# Mutating an antibody Fv against a DUF2087 protein

The starting design was an antibody Fv modelled against a DUF2087 domain-containing protein from Pseudonocardiaceae, with its heavy chain lying across the target's helices and its light chain over an adjoining loop.

Target: MLPEYDKVVRTFIQDGHLVRFPARRGRRRLLLELIASSFEPGRRFPEREVNVVLRAWCAGGQADYVTLRRYLVDEGLLSREHGEYWRTGGWVPVTP

Starting Fv: VH: EVQLVQSGAEVKKPGSSVKVSCKASGGFSVFSVISWVRQAPGQGLEWMGGITPVLRKANYAQKFQGRVTITADESTSTAYMELSSLRSEDTAVYYCARLDRRYGYNLDSWGQGTLVTVSS VL: NFMLTQPHSVSESPGKTVTISCTRSSGDIESSFVYWYQQRPGSAPTTVIYRNDQRPSGVPDRFSGSIDSSSNSASLTISGLKTEDEADYYCQSSEISGPSLVFGGGTKLTVL

Structures and effects on binding were all computed, with nothing measured experimentally. Numbering runs sequentially along each chain and follows no antibody scheme.

Heavy-chain Val30, Phe31, Val54 and Leu55 covered a largely hydrophobic surface that included target Tyr5, Ile13, Leu34, Trp57 and Trp91. In CDR-H3, heavy-chain Arg101 and Tyr105 hydrogen-bonded to the target between Ser37 and Glu40, while light-chain Phe33 rested on target Glu40, Gly42 and Arg43. This design was the first baseline.

## Light-chain serine 31 to asparagine

With asparagine here, predicted binding went down. Ser31, in CDR-L1, had hydrogen-bonded to target Arg43 through its backbone. Asparagine could in principle do the same, but the variant could not be placed reliably, so the cause remained unclear.

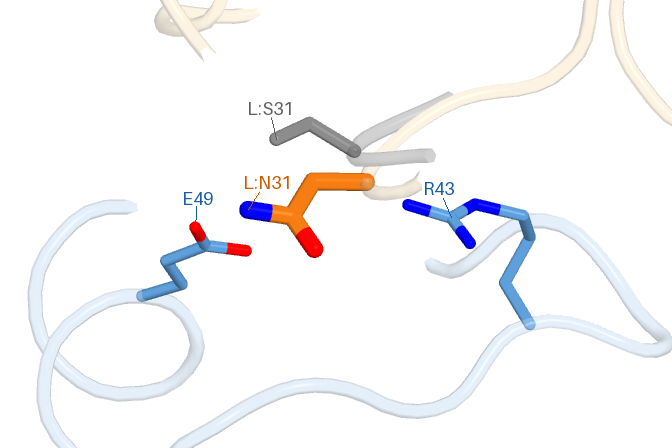
Light-chain serine 31 to asparagine, overlaid on the baseline pose near target Arg43 and Glu49, with the old side chain gray, the new one orange and target residues blue. These views use one predicted model apiece and draw its polar contacts as dashes; the text goes by what most predictions agree on, which may be fewer bonds.

## Heavy-chain arginine 56 to tryptophan

This mutation destabilized the modelled complex. Arg56, in CDR-H2, had formed a salt bridge with target Asp6 while lying close to target Arg10. Tryptophan gave no dependable pose, but losing the bridge plausibly outweighed any relief from repulsion.

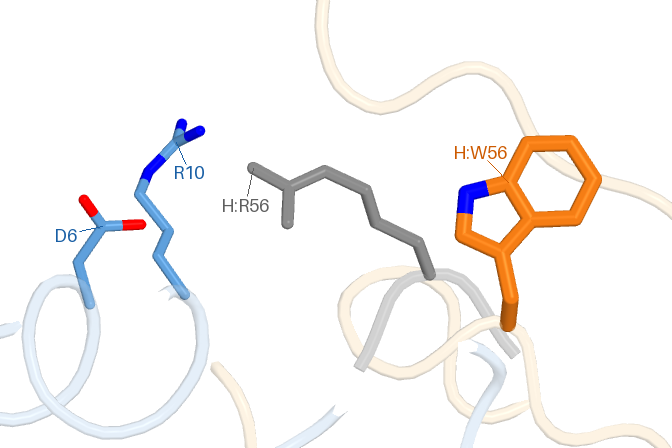
Heavy-chain arginine 56 to tryptophan, with target Asp6 and Arg10.

## Heavy-chain tyrosine 105 to glutamate

Set against the baseline, the glutamate variant was a weaker predicted binder. Tyr105 had hydrogen-bonded to the backbone of target Ser38, lain against target Glu40 and bonded to that residue through its own backbone. Glutamate kept only the last interaction and put a negative charge beside Glu40. New contacts from heavy-chain Val30 and Leu55 apparently could not compensate.

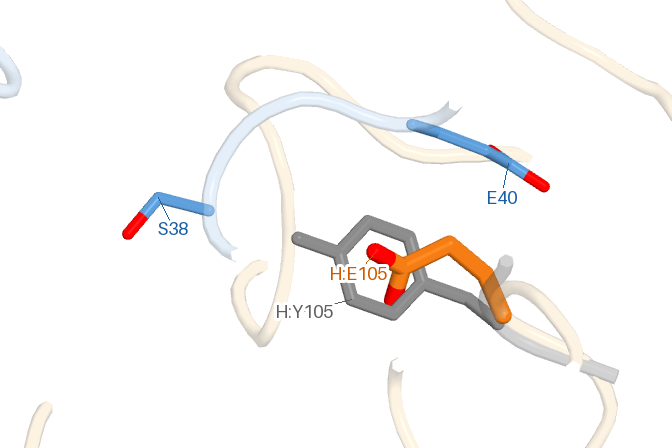
Heavy-chain tyrosine 105 to glutamate, with target Ser38 and Glu40.

## Heavy-chain tyrosine 105 to asparagine

The model suggested that asparagine left affinity lower than before, and it found no convincing pose. Since asparagine is neutral, repulsion could not explain both substitutions. More likely, both lacked the tyrosine's reach to target Ser38 and its ring against Glu40.

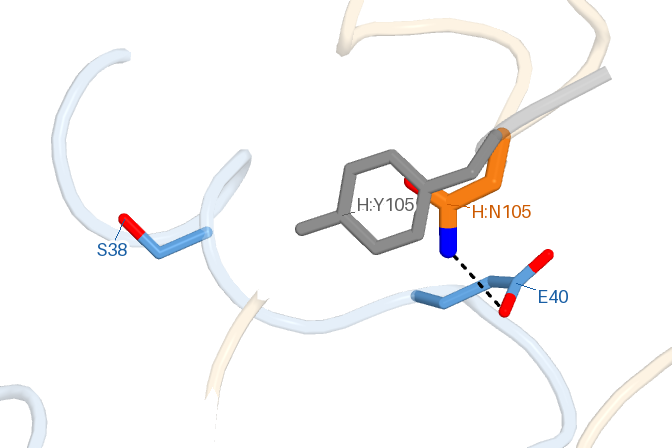
Heavy-chain tyrosine 105 to asparagine, with target Ser38 and Glu40.

## Light-chain tyrosine 35 to tryptophan

The computed effect on binding was unfavorable. Tyr35, in CDR-L1, had hydrogen-bonded to target Glu40. The variant's placement was uncertain, but a bulkier indole probably could not put its donor where the hydroxyl had been.

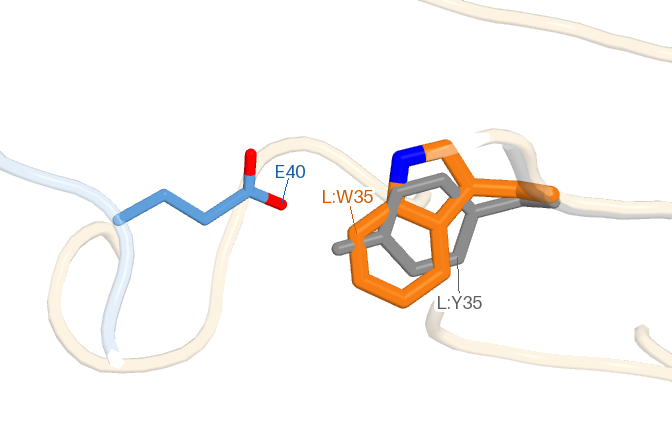
Light-chain tyrosine 35 to tryptophan, overlaid on the baseline pose beside target Glu40.

## Light-chain glutamine 54 to tyrosine

Predicted binding stayed about the same. Gln54, in CDR-L2, had made no consistent contact, whereas tyrosine lay against target Glu40 and Arg43 and hydrogen-bonded to the latter. These contacts came in a different pose and brought no net advantage, so the starting design remained the baseline.

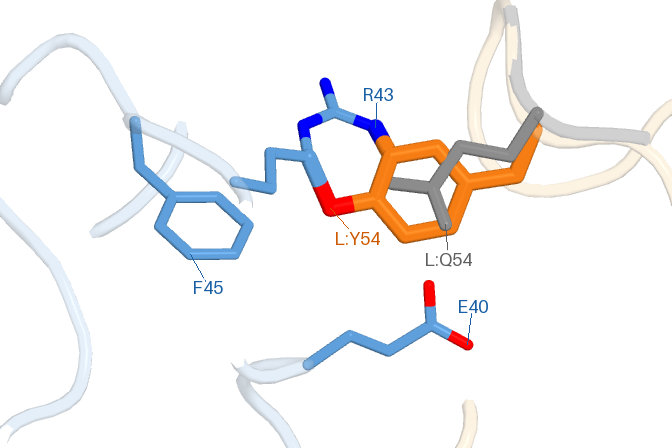
Light-chain glutamine 54 to tyrosine, with the old binder overlaid on the new pose near target Glu40, Arg43 and Phe45.

## Heavy-chain lysine 57 to tryptophan

Tryptophan was predicted to destabilize the complex. Lys57, in CDR-H2, had only grazed target Gly16, and the variant had no well-defined pose. Hydrophobic target residues lay nearby, but the large ring may not have fitted; the contacts did not settle the question.

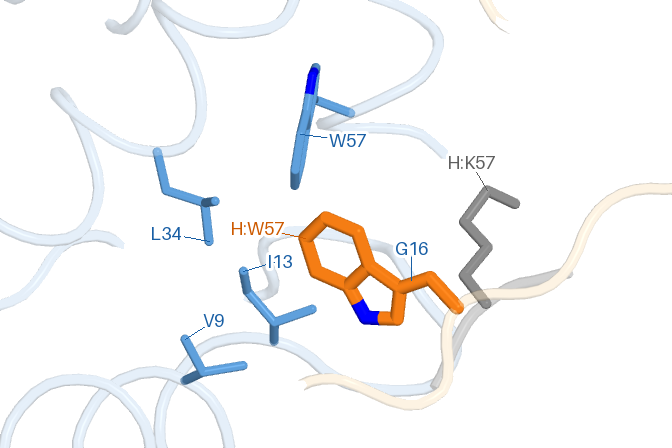
Heavy-chain lysine 57 to tryptophan, overlaid on the baseline pose near target Val9, Ile13, Gly16, Leu34 and Trp57.

## Light-chain isoleucine 96 to tryptophan

This variant was a far weaker predicted binder than the baseline. Ile96, in CDR-L3, had rested against target Glu49. With tryptophan the Fv could not be positioned with confidence, perhaps because the ring crowded a site suited to a compact side chain.

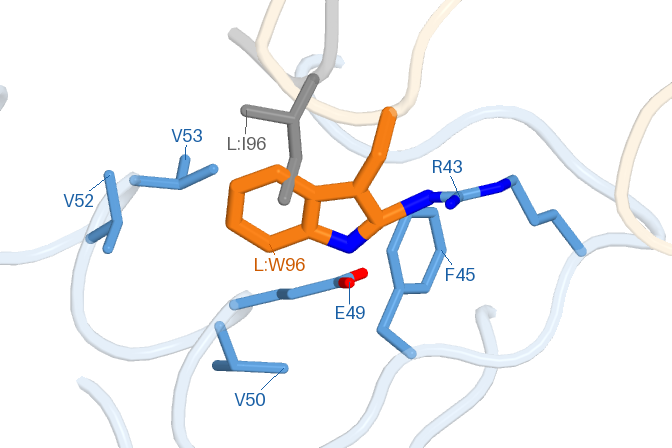
Light-chain isoleucine 96 to tryptophan, with target Arg43, Phe45, Glu49, Val50, Val52 and Val53.

## Light-chain proline 56 to alanine

The model put affinity higher with alanine. Neither residue at this CDR-L2 position touched the target consistently. Elsewhere, heavy-chain Tyr105 gained a hydrogen bond to the backbone of target Ser37, and heavy-chain Leu55 lost contact with target Ile13. Removing proline's backbone constraint may have let the Fv settle differently. This variant became the baseline.

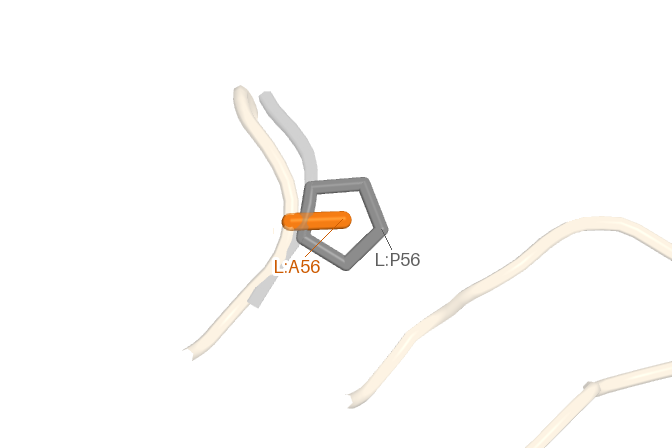
Light-chain proline 56 to alanine, with no target residue close enough to draw.

## Heavy-chain tyrosine 103 to phenylalanine

The predicted effect was strongly unfavorable. Tyr103, in CDR-H3, had lain against target Pro93, and removing just its hydroxyl left no reliable pose. The hydroxyl had no evident partner on the target, so the contacts did not explain so large a loss.

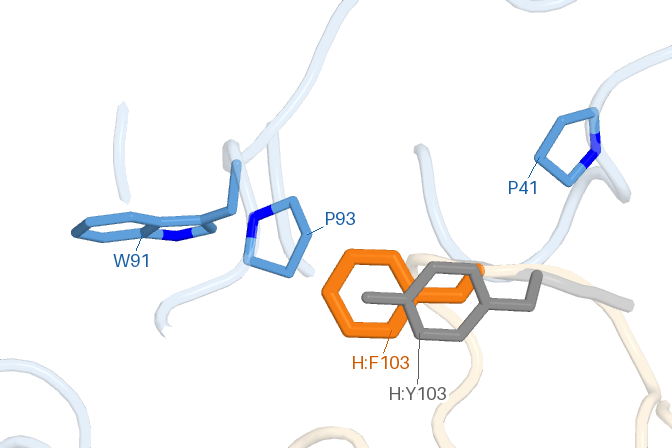
Heavy-chain tyrosine 103 to phenylalanine, with target Pro41, Trp91 and Pro93.

## Light-chain proline 99 to glutamine

With glutamine, predicted binding went up. This CDR-L3 position made no lasting target contact before or after. However, light-chain Ile96 reached target Val53, heavy-chain Leu55 regained target Ile13, and heavy-chain Tyr105 added a hydrogen bond to the backbone of target Phe39. The benefit looked indirect, possibly from a more accommodating loop. Gln99 joined Ala56 in the baseline's light chain.

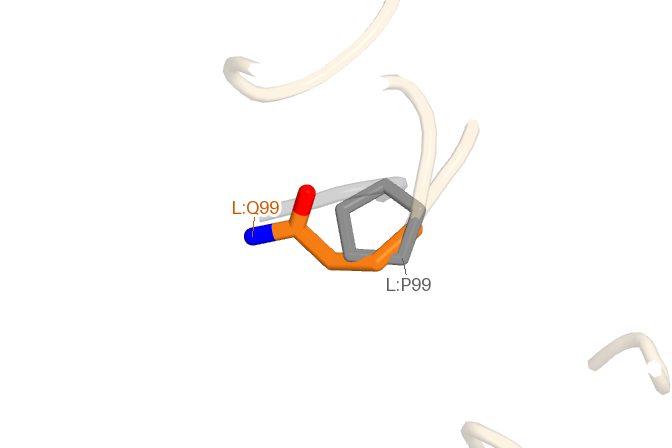
Light-chain proline 99 to glutamine, with no target residue close enough to draw.

## Heavy-chain tyrosine 105 to valine

Valine greatly destabilized the modelled complex. By now Tyr105 hydrogen-bonded to the backbone of target Ser37, Ser38 and Phe39, besides its contacts with Glu40. No trustworthy pose emerged for valine, whose short, nonpolar side chain could supply none of those bonds. As with glutamate and asparagine, the missing ring and hydroxyl were the likely cause.

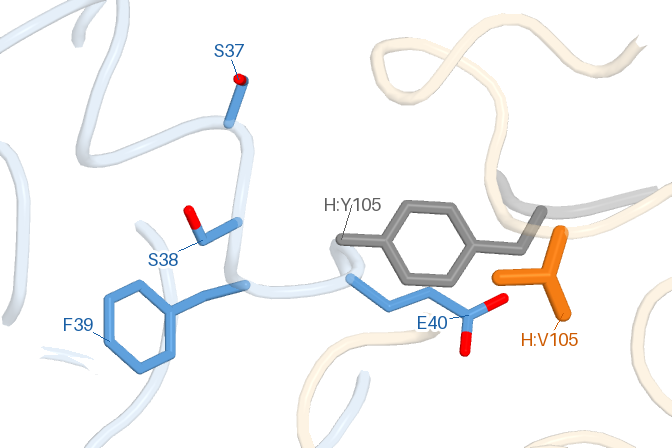
Heavy-chain tyrosine 105 to valine, with target Ser37, Ser38, Phe39 and Glu40.

## Heavy-chain arginine 102 to methionine

Compared with the baseline, the methionine variant was a stronger predicted binder. Arg102, in CDR-H3, had originally lain against target Trp91, but in this baseline it only brushed target Pro41 and Arg87. Methionine packed against Trp91 and made a backbone hydrogen bond to Arg87. A flexible, uncharged side chain plausibly suited a spot between an indole and an arginine.

Heavy-chain Tyr105 lost its backbone bond to target Glu40, and light-chain Ile96 left target Val53, but Met102 was carried forward.

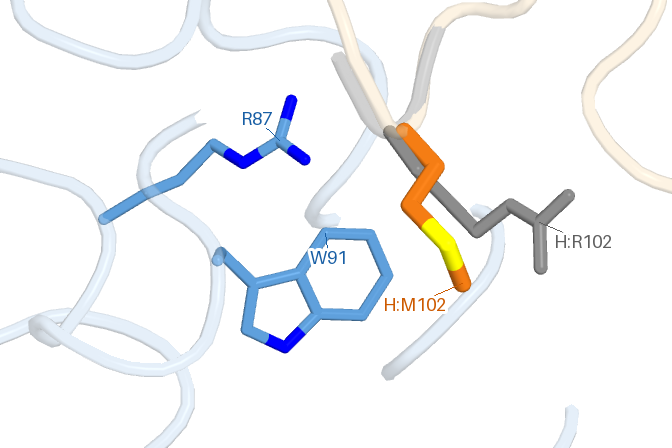
Heavy-chain arginine 102 to methionine, with target Arg87 and Trp91.

## Heavy-chain valine 54 to threonine

The model suggested much lower affinity with threonine. Val54, in CDR-H2, had sat against target Leu34, whereas threonine merely grazed target Arg10 in a shifted pose. Heavy-chain Phe31 picked up Leu34, but heavy-chain Leu55 lost target Ile13 and heavy-chain Arg101 lost its bond to target Arg87. Valine and threonine are similar in size, so the likely problem was a hydroxyl on a hydrophobic patch.

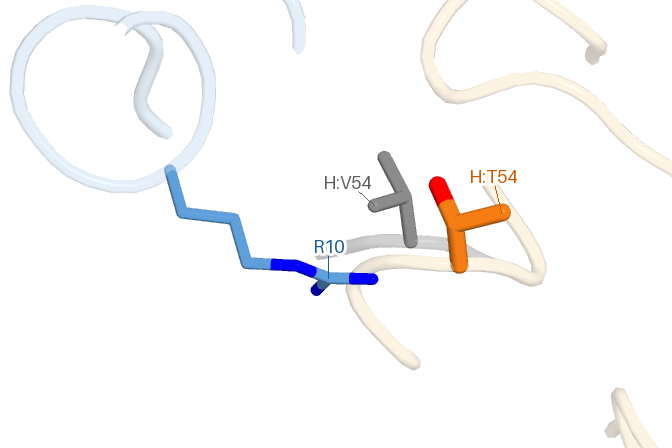
Heavy-chain valine 54 to threonine, with the old binder overlaid on the new pose near target Arg10.

## Light-chain arginine 55 to leucine

The computed effect on binding was essentially nil. Neither side chain at this CDR-L2 position engaged the target steadily. Heavy-chain Met102 lost its contact with target Trp91, which cautioned against crediting that contact alone for methionine's benefit. Leucine was not kept.

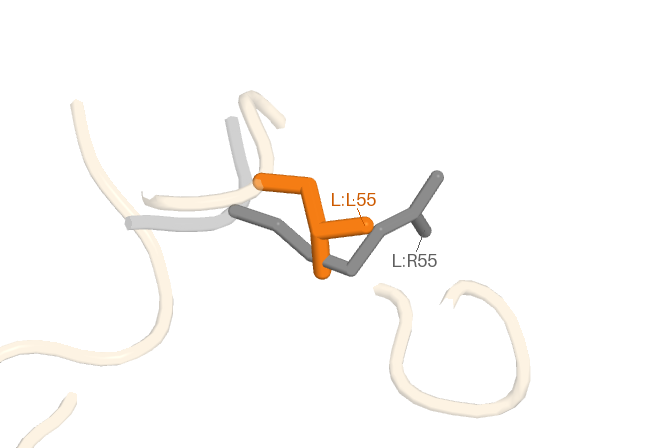
Light-chain arginine 55 to leucine, with no target residue close enough to draw.

## Heavy-chain arginine 101 to glutamine

Predicted binding went down with glutamine. It preserved Arg101's contacts with target Ser37 and Arg87, even adding a bond to the Ser37 backbone. Elsewhere, heavy-chain Val54, Leu55 and Met102 lost contacts with target Leu34, Ile13 and Arg87, respectively. Those losses apparently outweighed the gains here and at heavy-chain Phe31 and Tyr105, and arginine stayed.

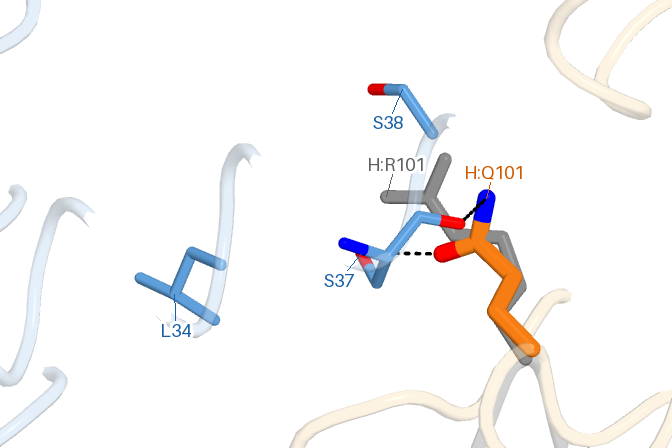
Heavy-chain arginine 101 to glutamine, with target Leu34, Ser37 and Ser38.

## The resulting design

The best design combined light-chain proline 56 to alanine, light-chain proline 99 to glutamine and heavy-chain arginine 102 to methionine. Its predicted binding was far better than the starting design's, and its interface was modelled with confidence.

Final Fv: VH: EVQLVQSGAEVKKPGSSVKVSCKASGGFSVFSVISWVRQAPGQGLEWMGGITPVLRKANYAQKFQGRVTITADESTSTAYMELSSLRSEDTAVYYCARLDRMYGYNLDSWGQGTLVTVSS VL: NFMLTQPHSVSESPGKTVTISCTRSSGDIESSFVYWYQQRPGSAPTTVIYRNDQRASGVPDRFSGSIDSSSNSASLTISGLKTEDEADYYCQSSEISGQSLVFGGGTKLTVL

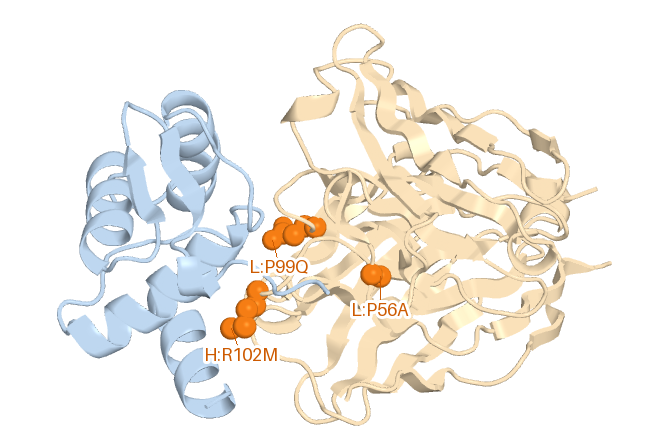
The whole final complex, with the target pale blue, the binder pale orange and side chains that differ from the start as orange spheres.

## What the predictions favored

Along target Ser37 to Glu40, the predictions favored tyrosine at heavy-chain 105, its ring against Glu40 and its hydroxyl available to the target backbone. Heavy-chain Arg101 and light-chain Ser31, Phe33 and Tyr35 extended that hold from target Ser37 to Arg43. The hydrophobic surface took aliphatic residues at heavy-chain 54 and 55, with heavy-chain Arg56 pairing with target Asp6. Beside target Arg87 and Trp91, methionine was preferred to arginine at heavy-chain 102. Away from the interface, alanine and glutamine were favored over proline at light-chain 56 and 99.

The predictions argued against an acid beside target Glu40, a polar group against target Leu34, and tryptophan at any of the four positions tried. They also favored keeping heavy-chain Tyr103 and light-chain Ile96, although neither held a steady contact in the final model.